# An Antibody Fv on the Mu Phage Regulator Ner: Reading an Interface Swap by Swap

## The starting design and how it sat

The target was Ner, a DNA-binding transcriptional regulator from phage Mu. The binder was an antibody Fv, a heavy variable domain (H:) paired with a light one (L:). Every structure and every effect on binding described here was computed by a structure prediction model scoring the interface; nothing was measured.

Target sequence: MERFDRDWHKADIKAALEKAGTNYEKLAEEHGIAGSTLRNALRFKYPKCERIIAQKIGVEPEVIWPSRYSQKCA

Starting binder: VH: QVQLVESGGGVVQPGRSLRLSCAASGFTQTPRYMHWVRQAPGKGLEWVAVIDPFGTQLSYIESVKGRFTISRDNSKNTLYLQMNSLRVEDTAVYYCALALAGRAGNFDNWGQGTLVTVSS VL: DVVMTQSPLSLAVTLGQPASISCRSTQSLLDRLGQSELNWFQQRPGQSPRRLIYKASNRDSGVPDRFSGSESGTDFTLKISRVEAEDVGLYYCMQNLYIPGTFGQGTKVEIK

Here is the predicted structure of the unmutated complex.
Amino acid sequence: MERFDRDWHKADIKAALEKAGTNYEKLAEEHGIAGSTLRNALRFKYPKCERIIAQKIGVEPEVIWPSRYSQKCA
Amino acid sequence: QVQLVESGGGVVQPGRSLRLSCAASGFTQTPRYMHWVRQAPGKGLEWVAVIDPFGTQLSYIESVKGRFTISRDNSKNTLYLQMNSLRVEDTAVYYCALALAGRAGNFDNWGQGTLVTVSS
Amino acid sequence: DVVMTQSPLSLAVTLGQPASISCRSTQSLLDRLGQSELNWFQQRPGQSPRRLIYKASNRDSGVPDRFSGSESGTDFTLKISRVEAEDVGLYYCMQNLYIPGTFGQGTKVEIK
């Protein structure tokens, strides 16, 4: 059953960046890092790069990667 | 602060089309997940559709798949619902909704609704 | 689809007395963070819905503390500790873990 709390697919993240007028290479250059460094957020938890991508898309990182953001203290 | 204003409702015959709009204001730079929820007269709430902040992920209830299309124009902060092949059972007040926190599935802000009446 | 079943569907309450509305889900609503994705909405006559409770037990901003939510497994409860005249209206539970999101049938609260 499809769920609201699944991580975004890489293709959807890429498309959102393109719709925001950028891509991984341009966004990485703006932040002084390599494009491969920024893309590492697609493969594993990397909070700095996750924030860069999410800020550009205009959402919190937990919207894109719900599985990576830890359970809240209740 | 956030305002949602729906428009485009009206009275139409079965088989016709309508396009609903929802104008959003009060955010500066953060597109949100947006939803359509409907309520038939005297009936309960029914979730209809959702679109992600940039329109890459869409979902619908089964009864409207193939007939309704959710879309958005972020340059105008506007959500749309294109309703084709309308049926009497689509008669409802249509609300748009979003959550300020930006989480999928949440919606704590609602418009005032627009009435769609489908009758012969 | 996840079915949400509310009980009662209609509730007449004396002012100042407590009210309790139940909602049952056909399956667990626990998300990956261990929180139940269950909301309660209020719809006053002639108005749009308003969220009261999110994640089963958290009050939204501006919601009076006489409203509280609780859970046990797949059973969820909205309580109003002392019903006021402004509490008249429809109340819906809604799950937002699975797509499609689904609402209960609604409970009409009125003053007797």

Residues are numbered sequentially along each chain as shown, not by an antibody numbering scheme. Residues without a prefix belong to the target.

In the starting model, the target's N-terminal stretch, M1 to F4, lay against CDR-L3. L:Y98 covered M1 and R3, L:L97 and L:I99 paired backbone to backbone with F4 and E2, and L:N96 touched F4. From the heavy chain, H:W47 and H:V50 also pressed on F4, while in CDR-H2 H:P53 met W8 and H:F54 met I57. In CDR-L1, L:L33 rested on S70. L:R32 touched S67 but also sat near R3, which carries the same positive charge.

This design was the first incumbent. Each trial was made on the incumbent of the moment, and a swap was carried forward only if it was predicted to improve on it.

## CDR-H2 and the light-chain loops

Trial 1 was H:F54G, at the tip of CDR-H2. It was expected to leave affinity about unchanged, so the incumbent stayed. The aromatic contact with I57 disappeared, but the binder shifted, and the backbone of H:G54 now hydrogen-bonded to D12. L:R32 also gained a backbone pairing with Q71, while H:D52 came near D12, acid beside acid. The new hydrogen bonds may have offset the lost aromatic surface.

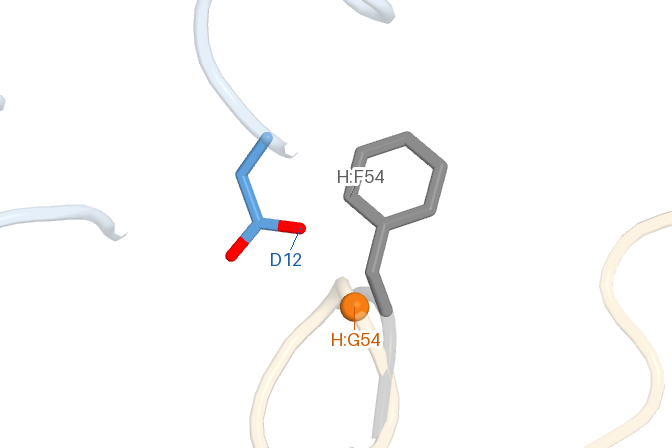
Close-up of H:F54G near the target's D12, with the old side chain gray, the new one orange and the target blue; the old binder is laid onto the new pose. Throughout, dashed lines are the polar contacts of just the one model drawn; the discussion ignores those that don't recur across predictions.

Trial 2 joined L:R32L/L:G101N, in CDR-L1 and CDR-L3. The pair was expected to reduce affinity and was dropped. L:R32 had touched S67 despite its like-charged neighbor R3, and L:G101 had only grazed F4. The model gave no dependable placement for the variant, so its contacts cannot explain the loss, nor can the two swaps be separated.

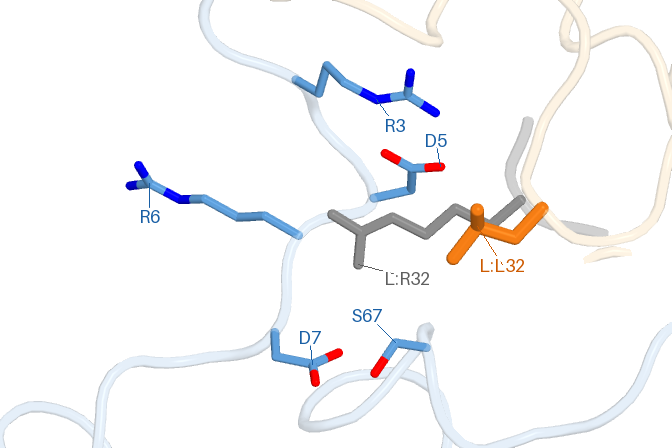
Close-up of L:R32L, the variant laid onto the earlier design's pose, with the target's R3, D5, R6, D7 and S67.

Trial 3 was L:Y98I, in CDR-L3. Predicted affinity held steady, and the incumbent remained. Tyrosine had covered both M1 and R3; isoleucine kept only M1, while H:Q57 picked up a hydrogen bond to R6. Isoleucine is still hydrophobic, which probably suited the M1 side chain well enough.

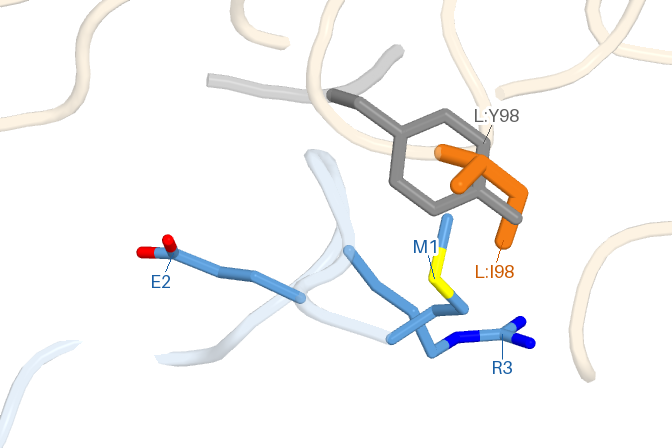
Close-up of L:Y98I with the target's M1, E2 and R3.

Trial 4 combined L:R32Q/L:I99S, and was expected to reduce affinity, so neither swap was kept. L:I99 had lain against E2, R3 and F4 and paired with E2 through its backbone. Serine offers far less hydrophobic surface there, a possible reason for the loss, but the variant had no trustworthy pose and the swap of L:R32 may have contributed.

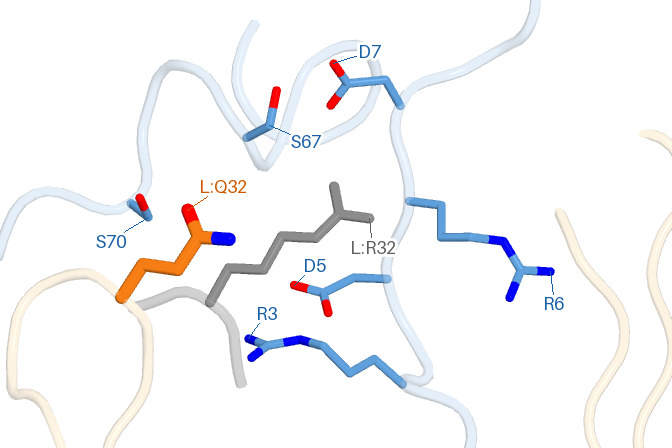
Close-up of L:R32Q with the target's R3, D5, R6, D7, S67 and S70.

## CDR-H3, with the heavy-chain loops beside it

Trial 5 was H:A104L, in CDR-H3. It was expected to make little difference to affinity, and the incumbent stood. The alanine had made only a faint contact with F4, and the leucine found no lasting partner. Elsewhere H:Q57 hydrogen-bonded to R6 and H:R103 reached P66. With so little contact before or after, this position probably mattered little.

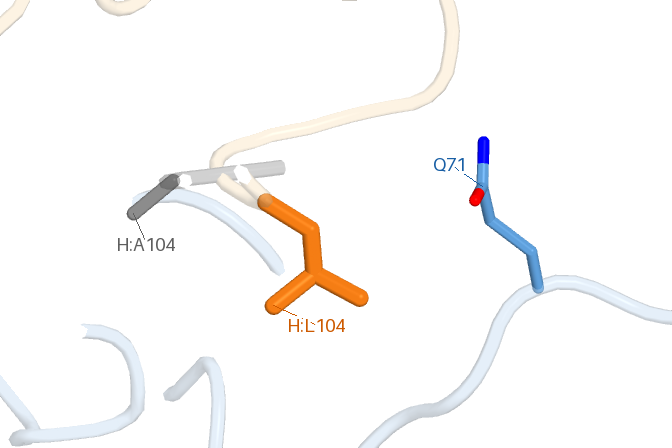
Close-up of H:A104L near the target's Q71, the old binder laid onto the new pose.

Trial 6 was H:A101L, in the same loop. This one was expected to reduce affinity and was set aside. The alanine had lightly touched E60. No reliable pose emerged for the leucine, so the reason can only be guessed: a bulkier, greasy side chain may have fitted poorly beside an acid.

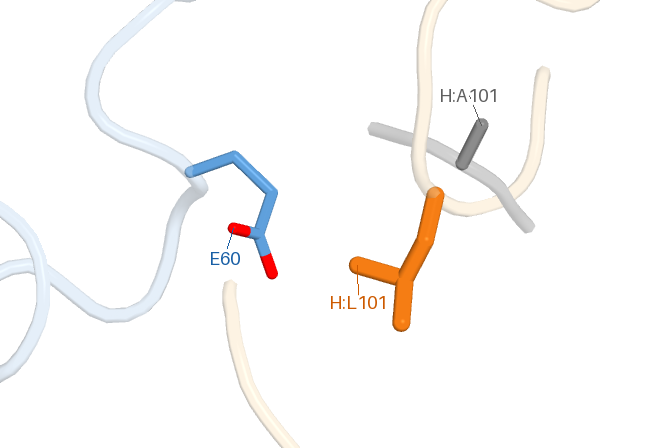
Close-up of H:A101L, the variant laid onto the earlier design's pose, with the target's E60.

Trial 7 paired H:F54Y/H:G102S, and was expected to leave affinity roughly where it was. The incumbent was unchanged. H:Y54 turned from I57 to A16 and K19, and H:S102 made slight contacts with E60, E62 and V63, where the glycine had touched V63 alone. One aromatic ring replaced another, which may be why so little changed.

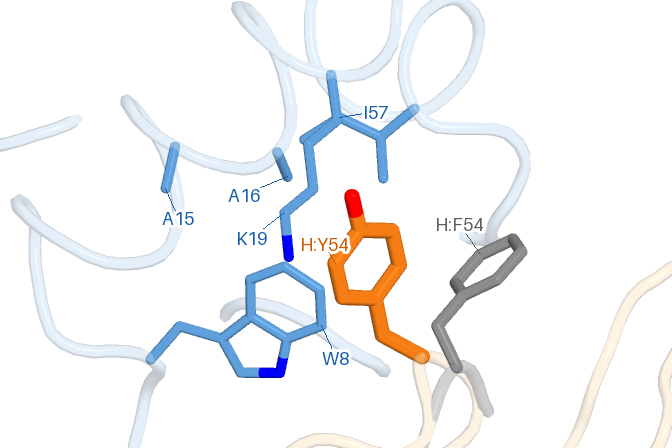
Close-up of H:F54Y with the target's W8, A15, A16, K19 and I57, the old binder laid onto the new pose.

Trial 8 was H:Y33I, in CDR-H1. Again no real change in affinity was expected, and the swap was not adopted. The tyrosine had made light contact with W8 and V63; the isoleucine touched F4 just as lightly. H:Q57 gained a hydrogen bond to R6, but H:D52 came close to D12. A favorable polar contact and an unfavorable pairing of like charges may have roughly canceled.

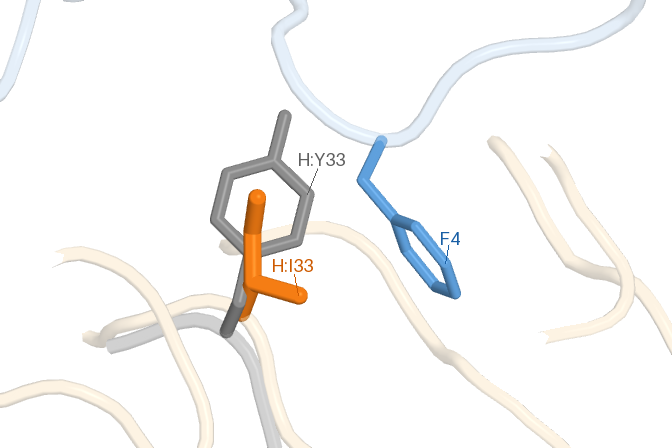
Close-up of H:Y33I near the target's F4, the old binder laid onto the new pose.

## CDR-L3 and CDR-H2 against F4 and D12

Trial 9 joined L:L97V/L:I99A, and was expected to reduce affinity, so the incumbent stayed. Both original residues had paired with the target's backbone, L:L97 at F4 and L:I99 at E2, and both had covered R3. Each replacement was smaller, so lost hydrophobic surface is a reasonable suspicion. The variant's pose was unreliable, and the two effects remain tangled.

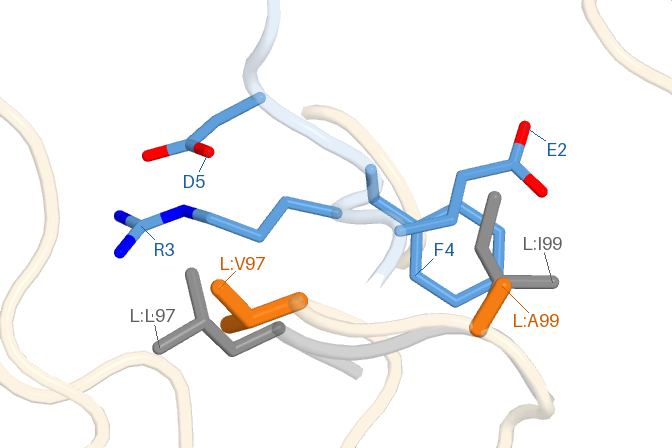
Close-up of L:I99A and L:L97V, the variant laid onto the earlier design's pose, with the target's E2, R3, F4 and D5.

Trial 10 was H:T56S, in CDR-H2. It was expected to enhance affinity and became the new incumbent. The threonine had held no lasting contact with the target; the serine hydrogen-bonded to D12. Both carry a hydroxyl, but serine is smaller, which may have eased its approach to the acid.

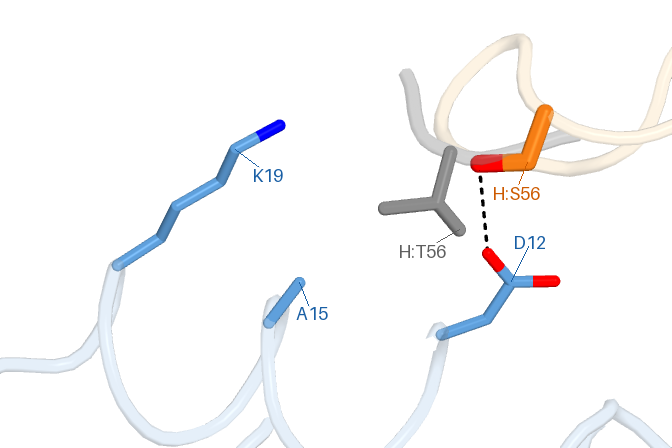
Close-up of H:T56S with the target's D12, A15 and K19.

Trial 11, now built on H:S56, combined H:Q57S/L:R32L. It was expected to reduce affinity and was not carried forward. H:Q57 had hydrogen-bonded to D12, whereas H:S57 bonded to R6 instead. L:L32 kept only light contact with R3, D5 and S67. Losing the polar link to D12 may have hurt, though the leucine could equally be responsible.

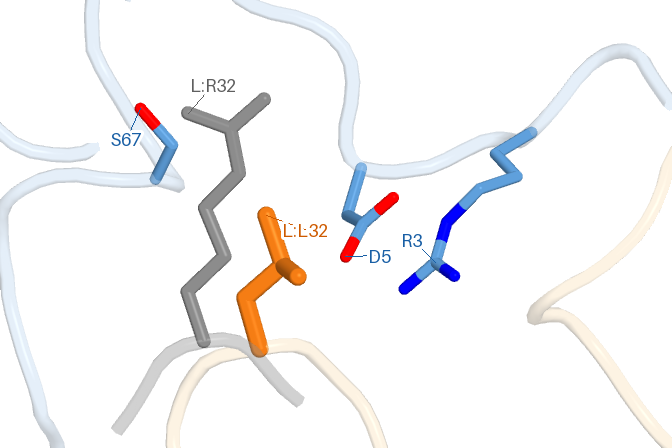
Close-up of L:R32L with the target's R3, D5 and S67.

Trial 12 joined H:G102N/L:I99H, and was expected to reduce affinity greatly. The incumbent stayed. H:G102 had only brushed V63, while L:I99 had lain along E2, R3 and F4. Histidine is more polar than isoleucine and may have suited that contact less, but neither new residue was placed with confidence, and the asparagine cannot be cleared.

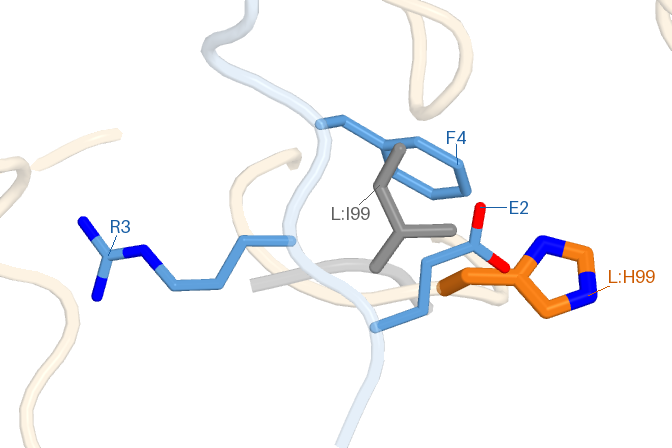
Close-up of L:I99H with the target's E2, R3 and F4.

## The D12 contact and the loops around it

Trial 13 was H:D52S, in CDR-H2. It was expected to enhance affinity greatly and was carried forward. H:D52 had sat near D12, acid against acid; H:S52 hydrogen-bonded to D12 instead. The binder also shifted. H:T30 now touched W8 and its side chain bonded to the backbone of I57, and H:R32 met V63. In exchange, H:Y33 lost a hydrogen bond to W8, H:W47 left F4, and H:S59 lost its bond to E2. Relief of the charge repulsion is the likeliest reason for the gain.

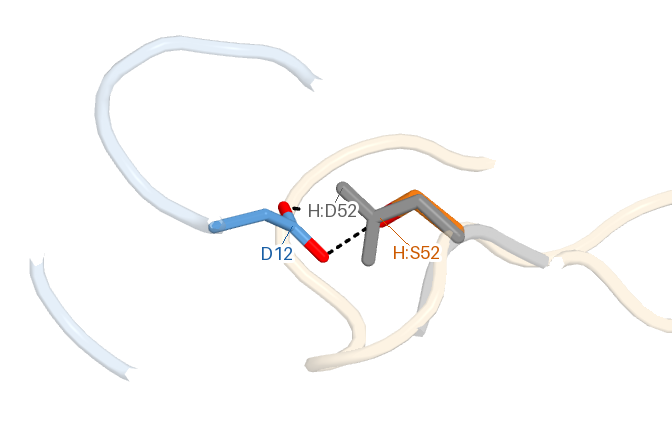
Close-up of H:D52S at the target's D12, the old binder laid onto the new pose.

Trial 14 was H:Q57R, made with both serines in place. It was expected to reduce affinity, so the glutamine stayed. The arginine still touched H9 and formed a salt bridge with E2, yet the one between H:R103 and E62 was lost. That loss may have outweighed the gain.

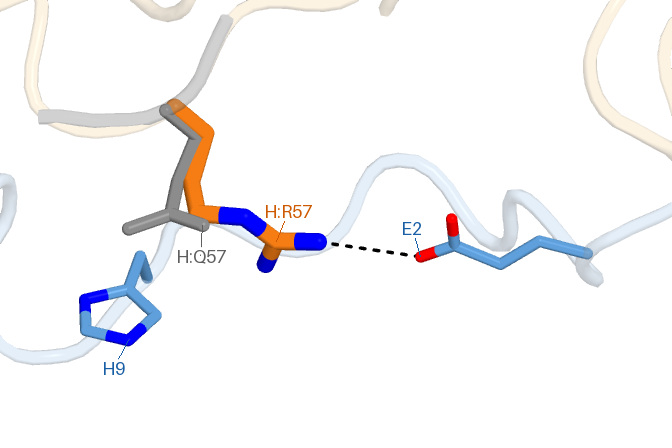
Close-up of H:Q57R with the target's E2 and H9.

Trial 15 paired L:L30Y/L:E37V, in CDR-L1, and was expected to reduce affinity greatly. Both swaps were rejected. L:E37 had formed a salt bridge with R6; L:V37 merely grazed it. Position L:30 touched R3 faintly before and after, and H:R103 again lost its bridge to E62. An uncharged valine cannot replace an acid facing arginine, a plausible cause, though the tyrosine was never tested apart.

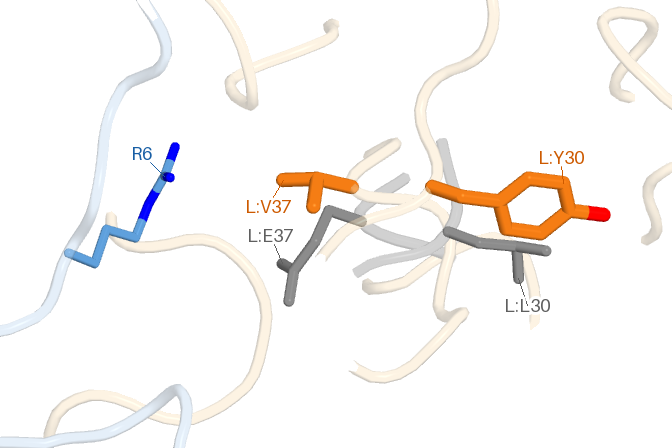
Close-up of L:E37V and L:L30Y with the target's R6.

Trial 16 joined H:Y33H/L:I99L, and was expected to enhance affinity; both swaps were carried forward. H:H33 kept the contacts with F4 and R6 but lost the tyrosine's hydrogen bond to the backbone of D7. L:L99 kept its backbone pairing with E2 and its contact with F4. The backbone of H:S56 also gave up a hydrogen bond to D12. These contacts do not explain the gain, and neither swap can claim it alone.

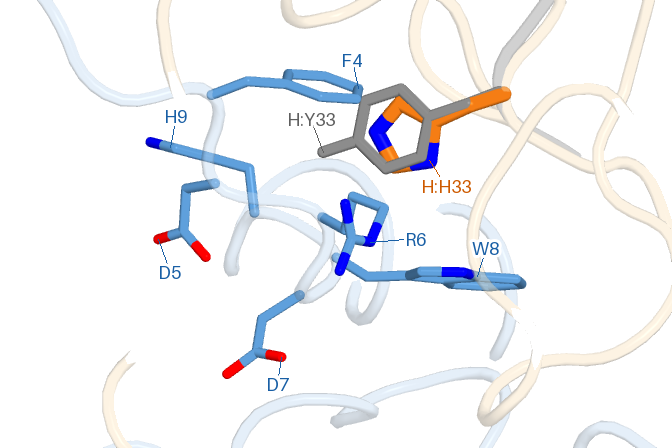
Close-up of H:Y33H with the target's F4, D5, R6, D7, W8 and H9.

## The final design

The overall best was the design from trial 16, carrying H:Y33H, H:D52S, H:T56S and L:I99L. Against the starting design it was expected to enhance affinity greatly, and its interface was modeled with confidence.

Final binder: VH: QVQLVESGGGVVQPGRSLRLSCAASGFTQTPRHMHWVRQAPGKGLEWVAVISPFGSQLSYIESVKGRFTISRDNSKNTLYLQMNSLRVEDTAVYYCALALAGRAGNFDNWGQGTLVTVSS VL: DVVMTQSPLSLAVTLGQPASISCRSTQSLLDRLGQSELNWFQQRPGQSPRRLIYKASNRDSGVPDRFSGSESGTDFTLKISRVEAEDVGLYYCMQNLYLPGTFGQGTKVEIK

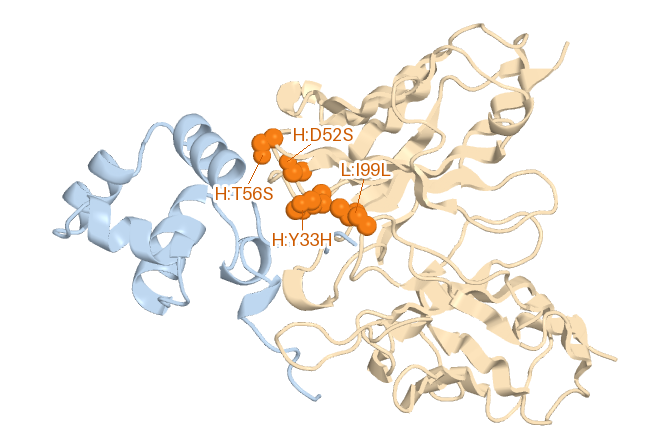
The whole final complex, target pale blue and binder pale orange, with the side chains that differ from the start as orange spheres.

## What this target wants from a binder

The predictions favored small hydroxyl side chains facing D12. Serine at H:52 and at H:56 each helped when tested alone, and an acid at H:52 was best avoided. Glutamine suited H:57 better than arginine did; serine there was tried only alongside another swap.

Around E2 and F4, the predictions favored a sizable hydrophobic residue at L:99. Isoleucine and leucine appeared in the better designs, while alanine, serine and histidine appeared in worse ones, always with a second swap. An acid at L:37, facing R6, and arginine at L:32 also looked worth keeping, with the same doubt. In the final model H:R103 bridged E62, a contact missing from both variants that lost ground after trial 13.

Other positions were more forgiving. H:54 accepted glycine, and tyrosine in a paired trial, though both were tested before the binder shifted to bring H:F54 against W8, D12, A15, A16 and K19. L:98 accepted isoleucine and H:104 accepted leucine, but H:101 favored small alanine over leucine. H:33 tolerated isoleucine, and histidine there belonged to a favorable pair. The separate effects of the swaps at L:30, L:97, L:101 and H:102 remained unresolved.